# Reading a Mixed Surface on CbiJ: A Minibinder Examined Residue by Residue

The target was CbiJ from Acetoanaerobium, a protein of the pathway that builds cobalamin (vitamin B12). Its binding site posed a chemical problem, because three kinds of surface lie side by side: a greasy patch, a strand with backbone groups free to pair, and a rim rich in lysine and arginine. A small binder had to satisfy all three at once.

Both the structures and the binding effects came from a structure prediction model and its scoring of the interface; none was measured.

Target sequence: MLGGTKEAHELCDYLIAEEIEFYLSVATDYAIDIFKAYDKYMIVGKLDKNGIINFCEKNNVDLIVDITHPYAFVVSQNAIEATSEMGISYLRYERQSSSAYSDENIYYVETHEEAIKLAMTLSDKIFLTVGSNNADIYAPYNQSVDIFIRILPKSDLVKKCEDLGFKNSNIIAMQGPFSKALNKAMLTSTNAGVLITKESGNLGGFMDKLEACIELDVKLIVVQRPIVNYPLMFNDIEVLKRVIREK

Starting minibinder, 66 residues: MIDSDDTEVYIFELEYDGGIASSYIYALSPDDAYKLYKEMYAKQGGFKEIFKRLEKNFVKKYGLKQ

Predicted complex (target, then binder):
């Protein structure tokens, strides 16, 4: 069981009452204090994919339940990869979307409109990796700032961006992978102060963008949370309890 | 999976026991999402009936074969 949320406390109480064996993993000292009533079940420390695999093999774990915060995406990805490699089950609980979040180098926003409005407060040169399907939302702002867009190298998508008003010199038609070095070269060449990206199902690609931005002191704006391909998720804790019981 | 800024999320959904069960698959098309879902599902250790019901709903929603 992965998590440090209030719902994790509720699930622990249920598992104890139902006499279901479990281990609880928490990642923060604050969570340790909240969950100290469950100390005898607790595993403290950060677990990478191999650490999760080793623990699950040693202790005959056949199910990981992920109740982590949506922005704890590295932990969730490690658990998903571990369960996939082991051929054991993964379940997630998530009640609803989190509020917007930001730190020193990353801004999380809910919509593309919010993203471009924020980006324009930070720079007059904006690099988009949001895909061609979202180009129309950004196109009106070409009158106010320099907007560069990266899209698949397909003639109809280039034509779409031209018709929307993107300058031909500002269209980058290229298929990935986009390493950290390649992202840095594109950001440097365009002199962009902000990179706007969205969920694309590739955490490694997201990390390459983030690291490129940090190294260049470019601000990263992410529309919605970082992307994880959740195998199986439930939005109701009582349903999750019953699903666990049935296994 | 294609490394592209153009992928979109495809959500496999099922009303299950009063709540919603879901799977998130990022892909370029519904057909690609279905292929990736089956690959993911093959690696999961349980909940076969839920995954089959999620699959059925998705196939029906997008008019896919199989």
């Amino acid at each position: 069981m992965l998590g440090g949320t209030k719902e994790a406390h509720e699930l622990c109480d249920y598992l104890i009452a139902e006499e279901i064996e479990f281990y609880l993993s928490v990642a923060t000292d604050y969570a340790i204090d909240i969950f100290k009533a469950y100390d005898k079940y607790m595993i403290v420390g950060k677990l990478d994919k191999n650490g999760i695999i080793n623990f699950c093999e040693k202790n005959n774990v056949d199910l990981i339940v992920d109740i982590t915060h949506p922005y704890a995406f590295v932990v969730s990805q490690n658990a998903i990869e571990a369960t996939s490699e082991m051929g054991i089950s993964y379940l997630r609980y998530e009640r609803q979307s989190s509020s917007a979040y930001s730190d020193e180098n990353i801004y999380y926003v809910e919509t593309h409109e919010e993203a471009i409005k924020l980006a324009m407060t930070l720079s007059d040169k904006i690099f988009l990796t949001v895909g061609s399907n979202n180009a129309d939302i950004y196109a009106p702002y070409n009158q106010s700032v320099d907007i560069f867009i990266r899209i698949l190298p397909k003639s109809d998508l280039v034509k779409k961006c031209e018709d929307l008003g993107f300058k031909n010199s500002n269209i980058i038609a290229m298929q990935g992978p986009f390493s950290k070095a390649l992202n840095k070269a594109m950001l440097t060449s365009t002199n962009a102060g902000v990179l706007i990206t969205k969920e694309s199902g590739n955490l490694g690609g997201f990390m390459d963008k983030l690291e490129a931005c940090i190294e260049l002191d470019v601000k990263l704006i992410v529309v919605q949370r970082p992307i994880v391909n959740y195998p199986l998720m439930f939005n109701d804790i009582e349903v999750l309890k019953r699903v666990i019981r049935e296994k | 999976m294609i490394d592209s800024d153009d992928t979109e999320v495809y959500i496999f959904e099922l009303e299950y026991d009063g709540g919603i069960a879901s799977s998130y698959i990022y892909a370029l098309s519904p057909d690609d999402a279905y292929k990736l879902y089956k690959e993911m599902y093959a690696k999961q250790g349980g909940f076969k009936e839920i995954f089959k019901r999620l699959e059925k709903n998705f196939v029906k929603k997008y008019g896919l074969k199989q």

On the target, L63, L91, L232, F234, V239 and V243 supplied most of the grease. The stretch from Y230 to N235 offered the backbone, and R150, K198, K209 and R242 supplied positive charge. The starting binder met these with an N-terminal loop, two strands, and two helices joined by a loop. Its second strand paired with the target's backbone, and F47, in the loop between the helices, sat in the greasy patch.

Each mutant below was built on the parent sequence, meaning the best design up to that point.

## 1. L54F

The first mutant carried one replacement, L54F, in the binder's helix 2. It ranked lower than the parent sequence, which stayed in place. L54 had made only marginal contact with the target's L232. The model could not settle on a position for F54, so the larger aromatic ring gained no dependable partner. It may simply have been too bulky for this edge of the interface.

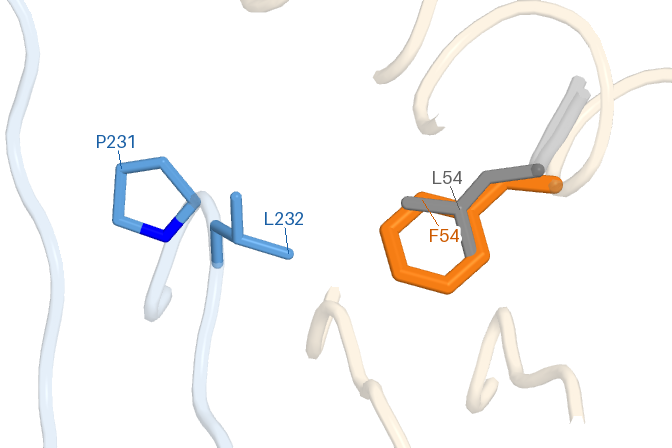
L54F, with the old side chain in gray, the new one in orange, and the target's P231 and L232 in blue. Throughout, dashed lines are the polar contacts of just the one model drawn; the text counts only contacts that most of the models share.

## 2. G46L

Next came G46L, in the loop between the binder's helices. This replacement was predicted to be harmless, with binding about level, and the parent sequence was kept. The backbone at position 46 hydrogen-bonded to the target's S89 both before and after. Leucine also lay against S89 and K247, but the added contact brought no computed gain. Both neighbors are polar, which may be why a greasy side chain earned little there.

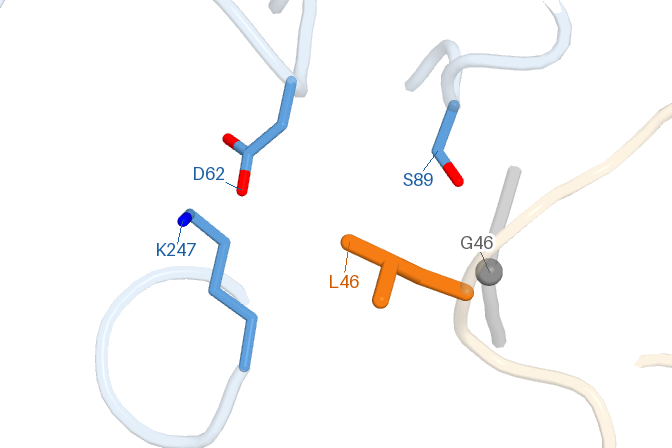
G46L beside the target's D62, S89 and K247.

## 3. Q44L and L54F

This mutant paired Q44L, at the end of helix 1, with L54F again. Computed binding went down, and neither replacement was kept. The side chain of Q44 had hydrogen-bonded to the backbone of the target's Y90 and rested on P231. L44 kept P231 and touched T83 and S84, but it could not replace the hydrogen bond. F54 now did lie against L232. Since L54F had already ranked lower alone, the share owed to Q44L stayed unknown.

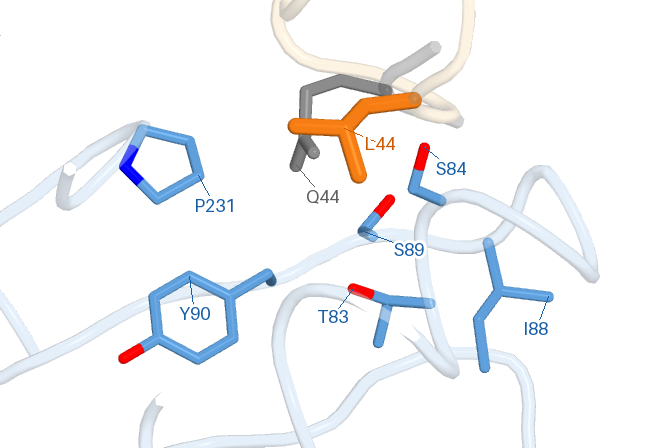
Q44L near the target's T83, S84, I88, S89, Y90 and P231.

## 4. Y26F

Y26F removed a single hydroxyl group from the binder's strand 2. The mutant ranked about the same as the parent sequence, which was retained. Y26 had hydrogen-bonded to the target's E199, and F26 could not. The ring still rested on E199, S200 and G201, and the backbone bond to N229 survived. The hydroxyl's bond to E199 therefore seemed to add little to predicted binding.

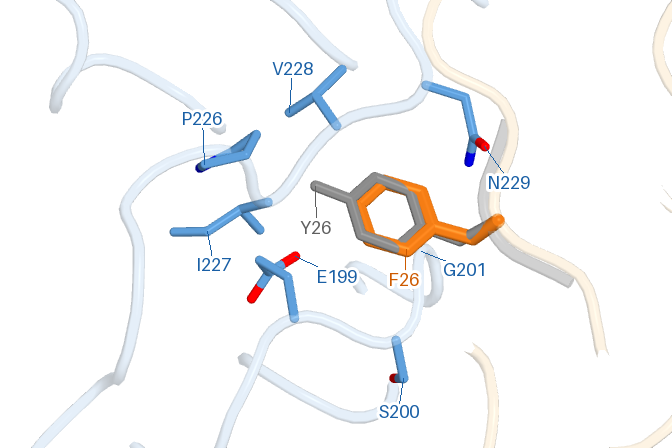
Y26F with the target's E199, S200, G201, P226, I227, V228 and N229.

## 5. S23I

S23I put a branched, greasy side chain in the middle of strand 2. The mutant was predicted to bind far more weakly, and the parent sequence was left unchanged. The side chain of S23 had hydrogen-bonded to the backbone of the target's P231. Isoleucine has no polar group with which to do that, and the model found no trustworthy placement for it. Losing a small polar residue beside the paired strands probably explains much of the drop.

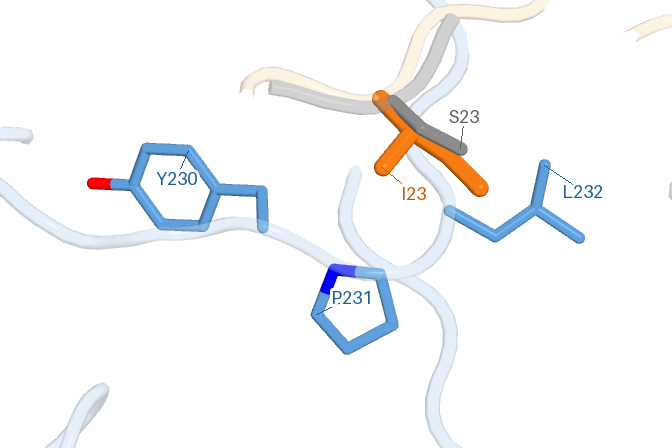
S23I laid onto the earlier design's pose, with the target's Y230, P231 and L232.

## 6. I25P and I50S

Two replacements arrived together: I25P in strand 2 and I50S in helix 2. Computed binding fell steeply, and both were dropped. I25 had only brushed the target's N229, while I50 had packed against L232. Neither new residue could be placed with confidence. Proline fits poorly within a strand, and serine is too small and polar to replace isoleucine against a leucine. Either change could have done the damage, and this mutant could not separate them.

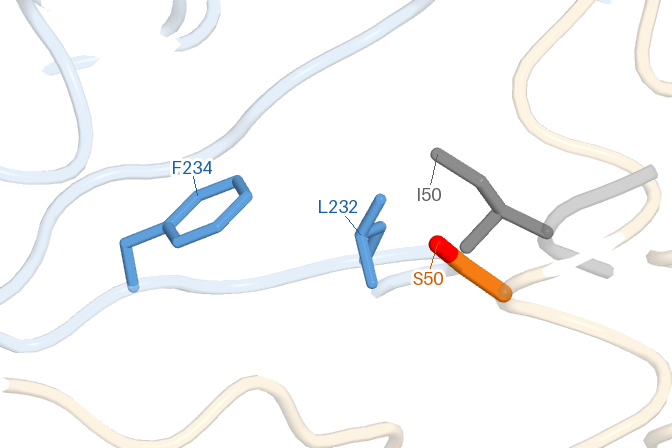
I50S facing the target's L232 and F234.

## 7. I20Y

I20Y changed the residue at the start of strand 2. It was predicted to be harmful, and the parent sequence carried on. I20 had packed on the target's N235 and formed two hydrogen bonds to it through its own backbone, one of them to N235's backbone. With tyrosine, the packing and the backbone-to-backbone bond disappeared, and only the other bond remained. The bulkier ring may have disturbed the pairing at this end of the strand.

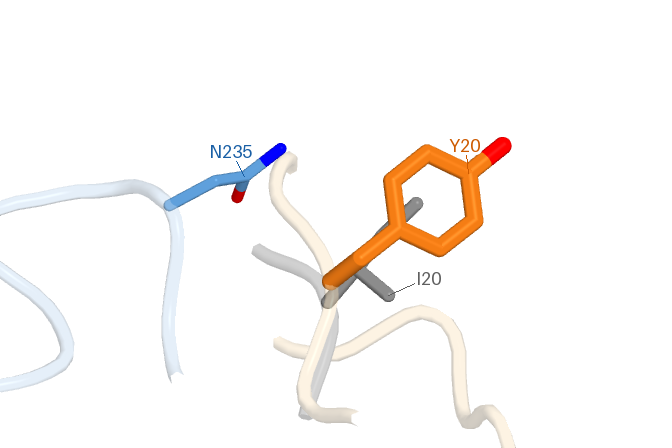
I20Y next to the target's N235.

## 8. S4D

In the N-terminal loop, S4D added a negative charge. The mutant ranked level with the parent sequence and was not adopted. Residue 4 lay against the target's L152 in both versions. Elsewhere, the binder's E8 gained a salt bridge with K198, while the backbone bond between D3 and G176 was lost. D4 itself found no positively charged partner, which may be why its charge made no visible difference.

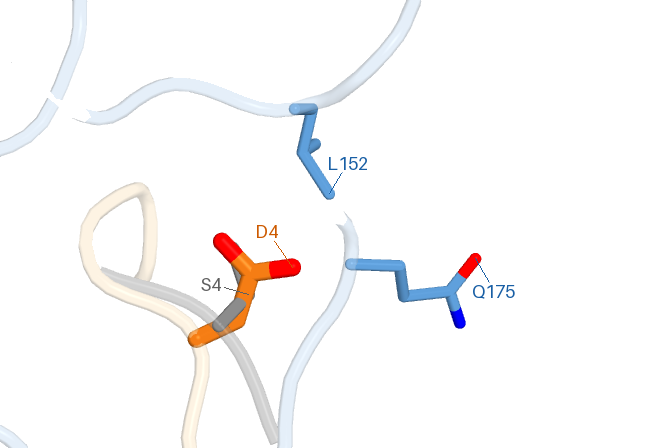
S4D near the target's L152 and Q175.

## 9. F47L and F51W

F47L and F51W together changed two aromatic residues that faced the greasy patch. The mutant ranked lower, so both phenylalanines stayed. F47 had touched six target residues: L63, S89, L91, L232, V243 and K247. L47 kept only L91 and V243. W51 held on to P231 but lost L232. Leucine's smaller size probably left part of the patch uncovered, though the two replacements could not be judged apart.

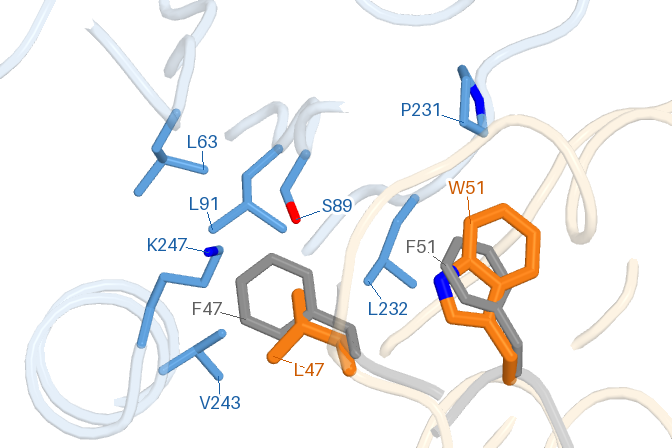
F47L and F51W with the target's L63, S89, L91, P231, L232, V243 and K247.

## 10. K43R

K43R exchanged one positively charged residue for another in helix 1. Binding was predicted to hold steady, and the parent sequence remained the reference. K43 had rested against the target's S84. R43 did the same and added a hydrogen bond to it. That extra bond did not move the ranking, so the position looked tolerant of either basic side chain.

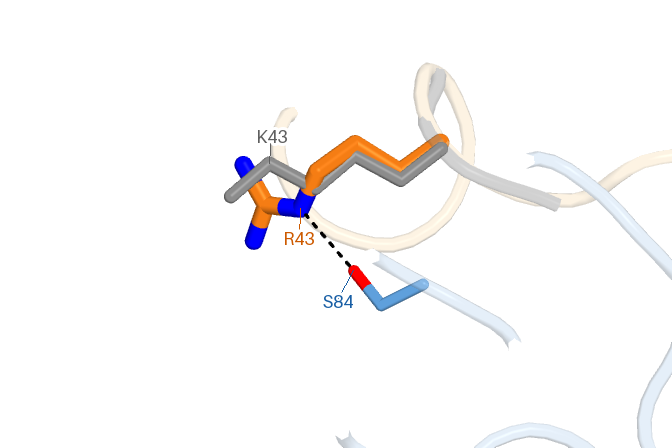
K43R beside the target's S84.

## 11. S22T

S22T added one methyl group in strand 2. The mutant ranked about even with the parent sequence, which was kept. The backbone pairing between residue 22 and the target's M233 was the same before and after. Two bonds at a distance were lost, D3 to G176 and E8 to N133, without visible cost. Threonine is only slightly larger than serine, and the strand evidently accommodated it.

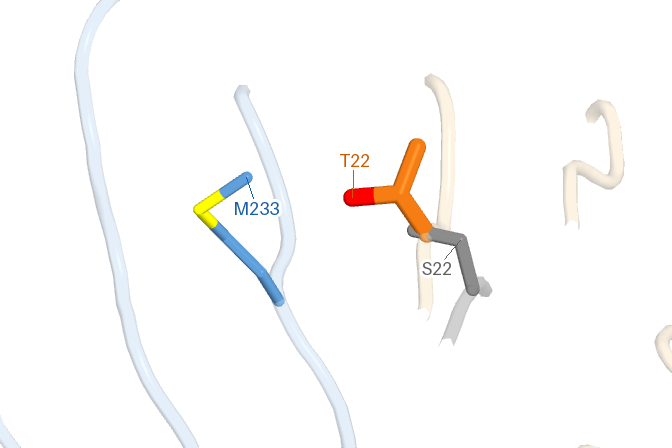
S22T alongside the target's M233.

## 12. Q44S and F47G

Q44S and F47G cut back two neighboring side chains in and beside the loop between the helices. Computed binding collapsed, and both replacements were discarded. Q44 had bonded to the backbone of Y90 and rested on P231, while F47 had filled the greasy patch. The model placed neither S44 nor G47 with confidence. Glycine has no side chain to cover the patch, a likely source of much of the loss, but Q44S could have contributed too.

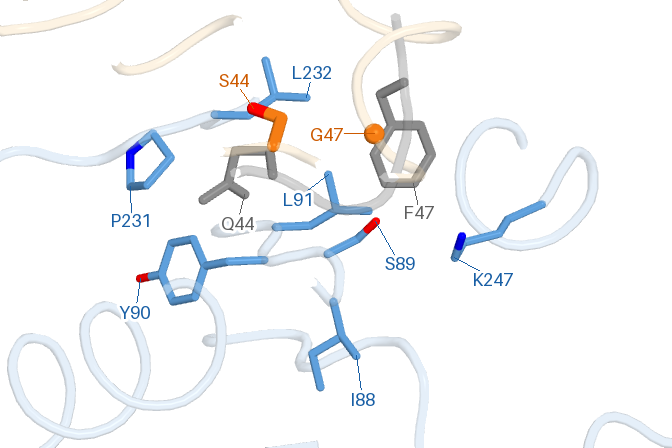
F47G and Q44S laid onto the earlier design's pose, with the target's I88, S89, Y90, L91, P231, L232 and K247.

## 13. I2E and D17Q

This mutant combined I2E, near the N-terminus, with D17Q, in the loop between the strands. It ranked higher, and both replacements entered the parent sequence. I2 had touched the target's Q175, whereas E2 showed no steady contact. Q17 kept its packing on V239 and its backbone bond to R242. It gave up D17's salt bridge with R242 for hydrogen bonds to R242 and E246. These contacts did not reveal which replacement produced the gain.

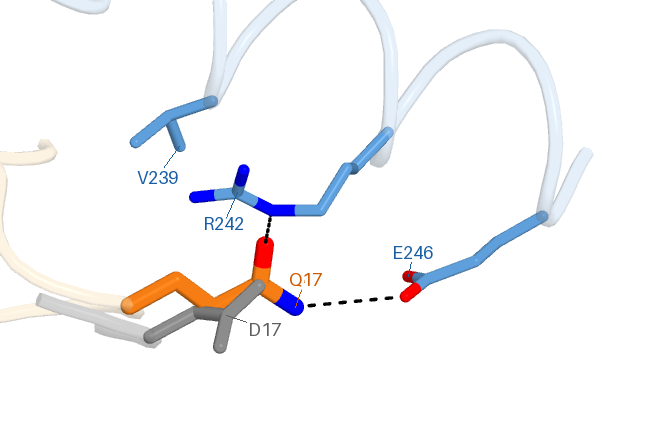
D17Q with the target's V239, R242 and E246.

## 14. D5A

D5A removed a charged side chain from the N-terminal loop. The mutant was predicted to bind more tightly and became the parent sequence. On paper this was surprising. D5 had formed salt bridges with the target's R150 and K209 and backbone bonds to G131 and K198, while A5 had no steady contact at all. D3 and D6 lost contacts as well. The list of contacts does not explain the improvement.

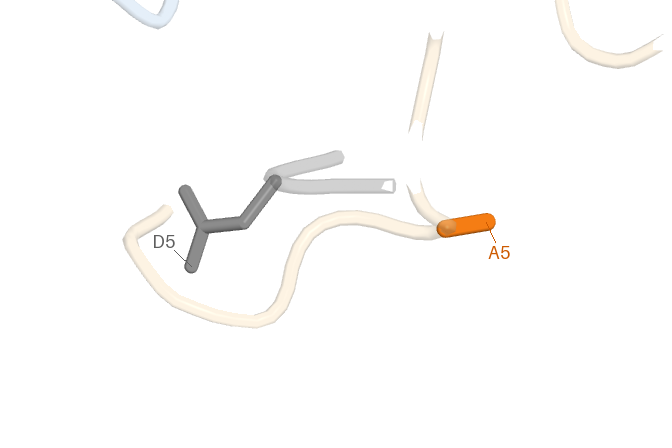
D5A, with the old binder laid onto the new pose and no target residue close enough to be drawn.

## 15. A21L

A21L enlarged a small residue in strand 2. Computed binding went down, and alanine was kept. A21 had packed on the target's F234, and L21 covered both F234 and L232. Its neighbors lost ground, however: Y16 let go of F234 and V239, and F47 let go of L232. The larger side chain probably crowded residues that were already serving the same greasy surface.

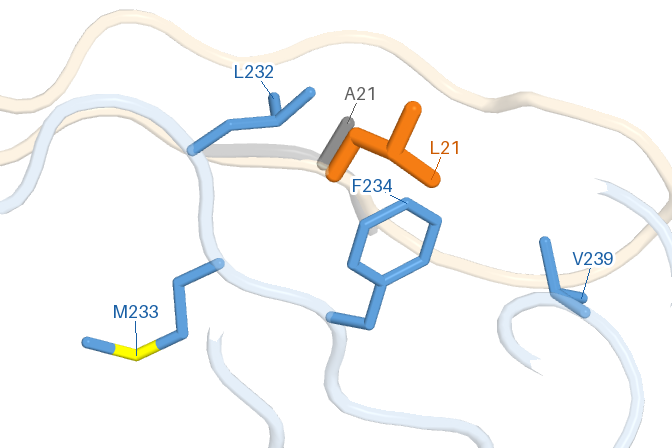
A21L among the target's L232, M233, F234 and V239.

## 16. Y41V and F51Y

Y41V in helix 1 and F51Y in helix 2 were tested together. The mutant ranked higher, and both replacements joined the parent sequence. Residue 41 had no steady target contact in either form. Y51 kept F51's packing on P231 and L232, so the aromatic surface was preserved. Nearby, Q44 gained hydrogen bonds to T83 and S84. Those bonds may have helped, but credit could not be divided between the two replacements.

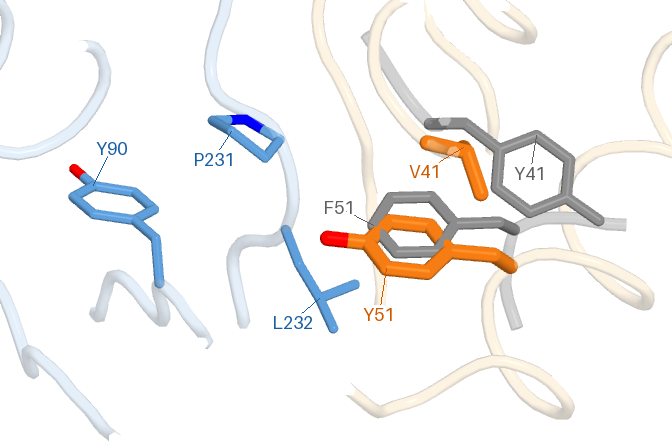
F51Y and Y41V with the target's Y90, P231 and L232.

## 17. Q17D

Q17D restored the aspartate that the starting design had carried in the loop between the strands. The mutant ranked about the same, and glutamine stayed in the parent sequence. D17 kept V239 and regained the salt bridge with R242, but it lost the bond to E246 and the backbone bond to R242. The charged contact and the neutral ones appeared to be worth about the same here.

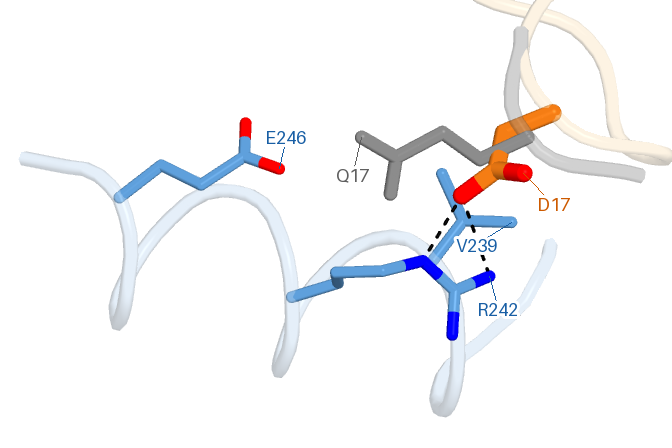
Q17D near the target's V239, R242 and E246.

## What this target wants from a binder

The best design was the mutant carrying Y41V and F51Y on top of I2E, D17Q and D5A. It ranked far above the starting design, and its interface was modelled with confidence.

Best design: MEDSADTEVYIFELEYQGGIASSYIYALSPDDAYKLYKEMVAKQGGFKEIYKRLEKNFVKKYGLKQ

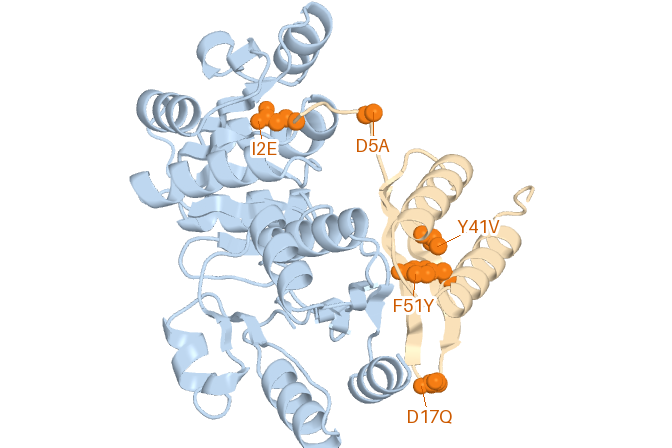
The whole final complex, with the target in pale blue, the binder in pale orange, and the side chains that differ from the start as orange spheres.

The predictions favor a large aromatic at position 47, where phenylalanine covered the target's L63, L91, L232 and V243. Leucine and glycine there both came with losses, though always alongside a second replacement. Position 51 also suited an aromatic resting on P231 and L232. Tyrosine appeared in a better mutant and tryptophan in a worse one, again never alone. At position 54, phenylalanine ranked lower by itself, so more aromatic bulk was not always better.

Strand 2 should keep its backbone pairing with the target's Y230, M233 and N235. The clearest single-replacement evidence favors serine at 23, alanine at 21 and isoleucine at 20. Bulky or greasy newcomers at these positions should be avoided, and proline at 25 is a poor bet, although it was tested only with I50S. Positions 22 and 26 tolerated the small changes tried.

Glutamine at 44 looks worth keeping for its hydrogen bonds to T83, S84 and the backbone of Y90, but both of its replacements were tested in company. Positions 43 and 46 were forgiving.

Along the basic rim, placement seemed to matter more than the number of charges. In the best design, E2 formed the salt bridges with R150 and K209 that D5 had made at the start. That suggests one well-placed acid may serve where two were not needed, though I2E was never tested alone. At 17, aspartate and glutamine were nearly interchangeable in the later background.

The broader lesson is to keep the greasy center covered and the paired strand slim, and not to count contacts as if each were a gain. Several mutants gained contacts without ranking higher, and D5A ranked higher after losing many.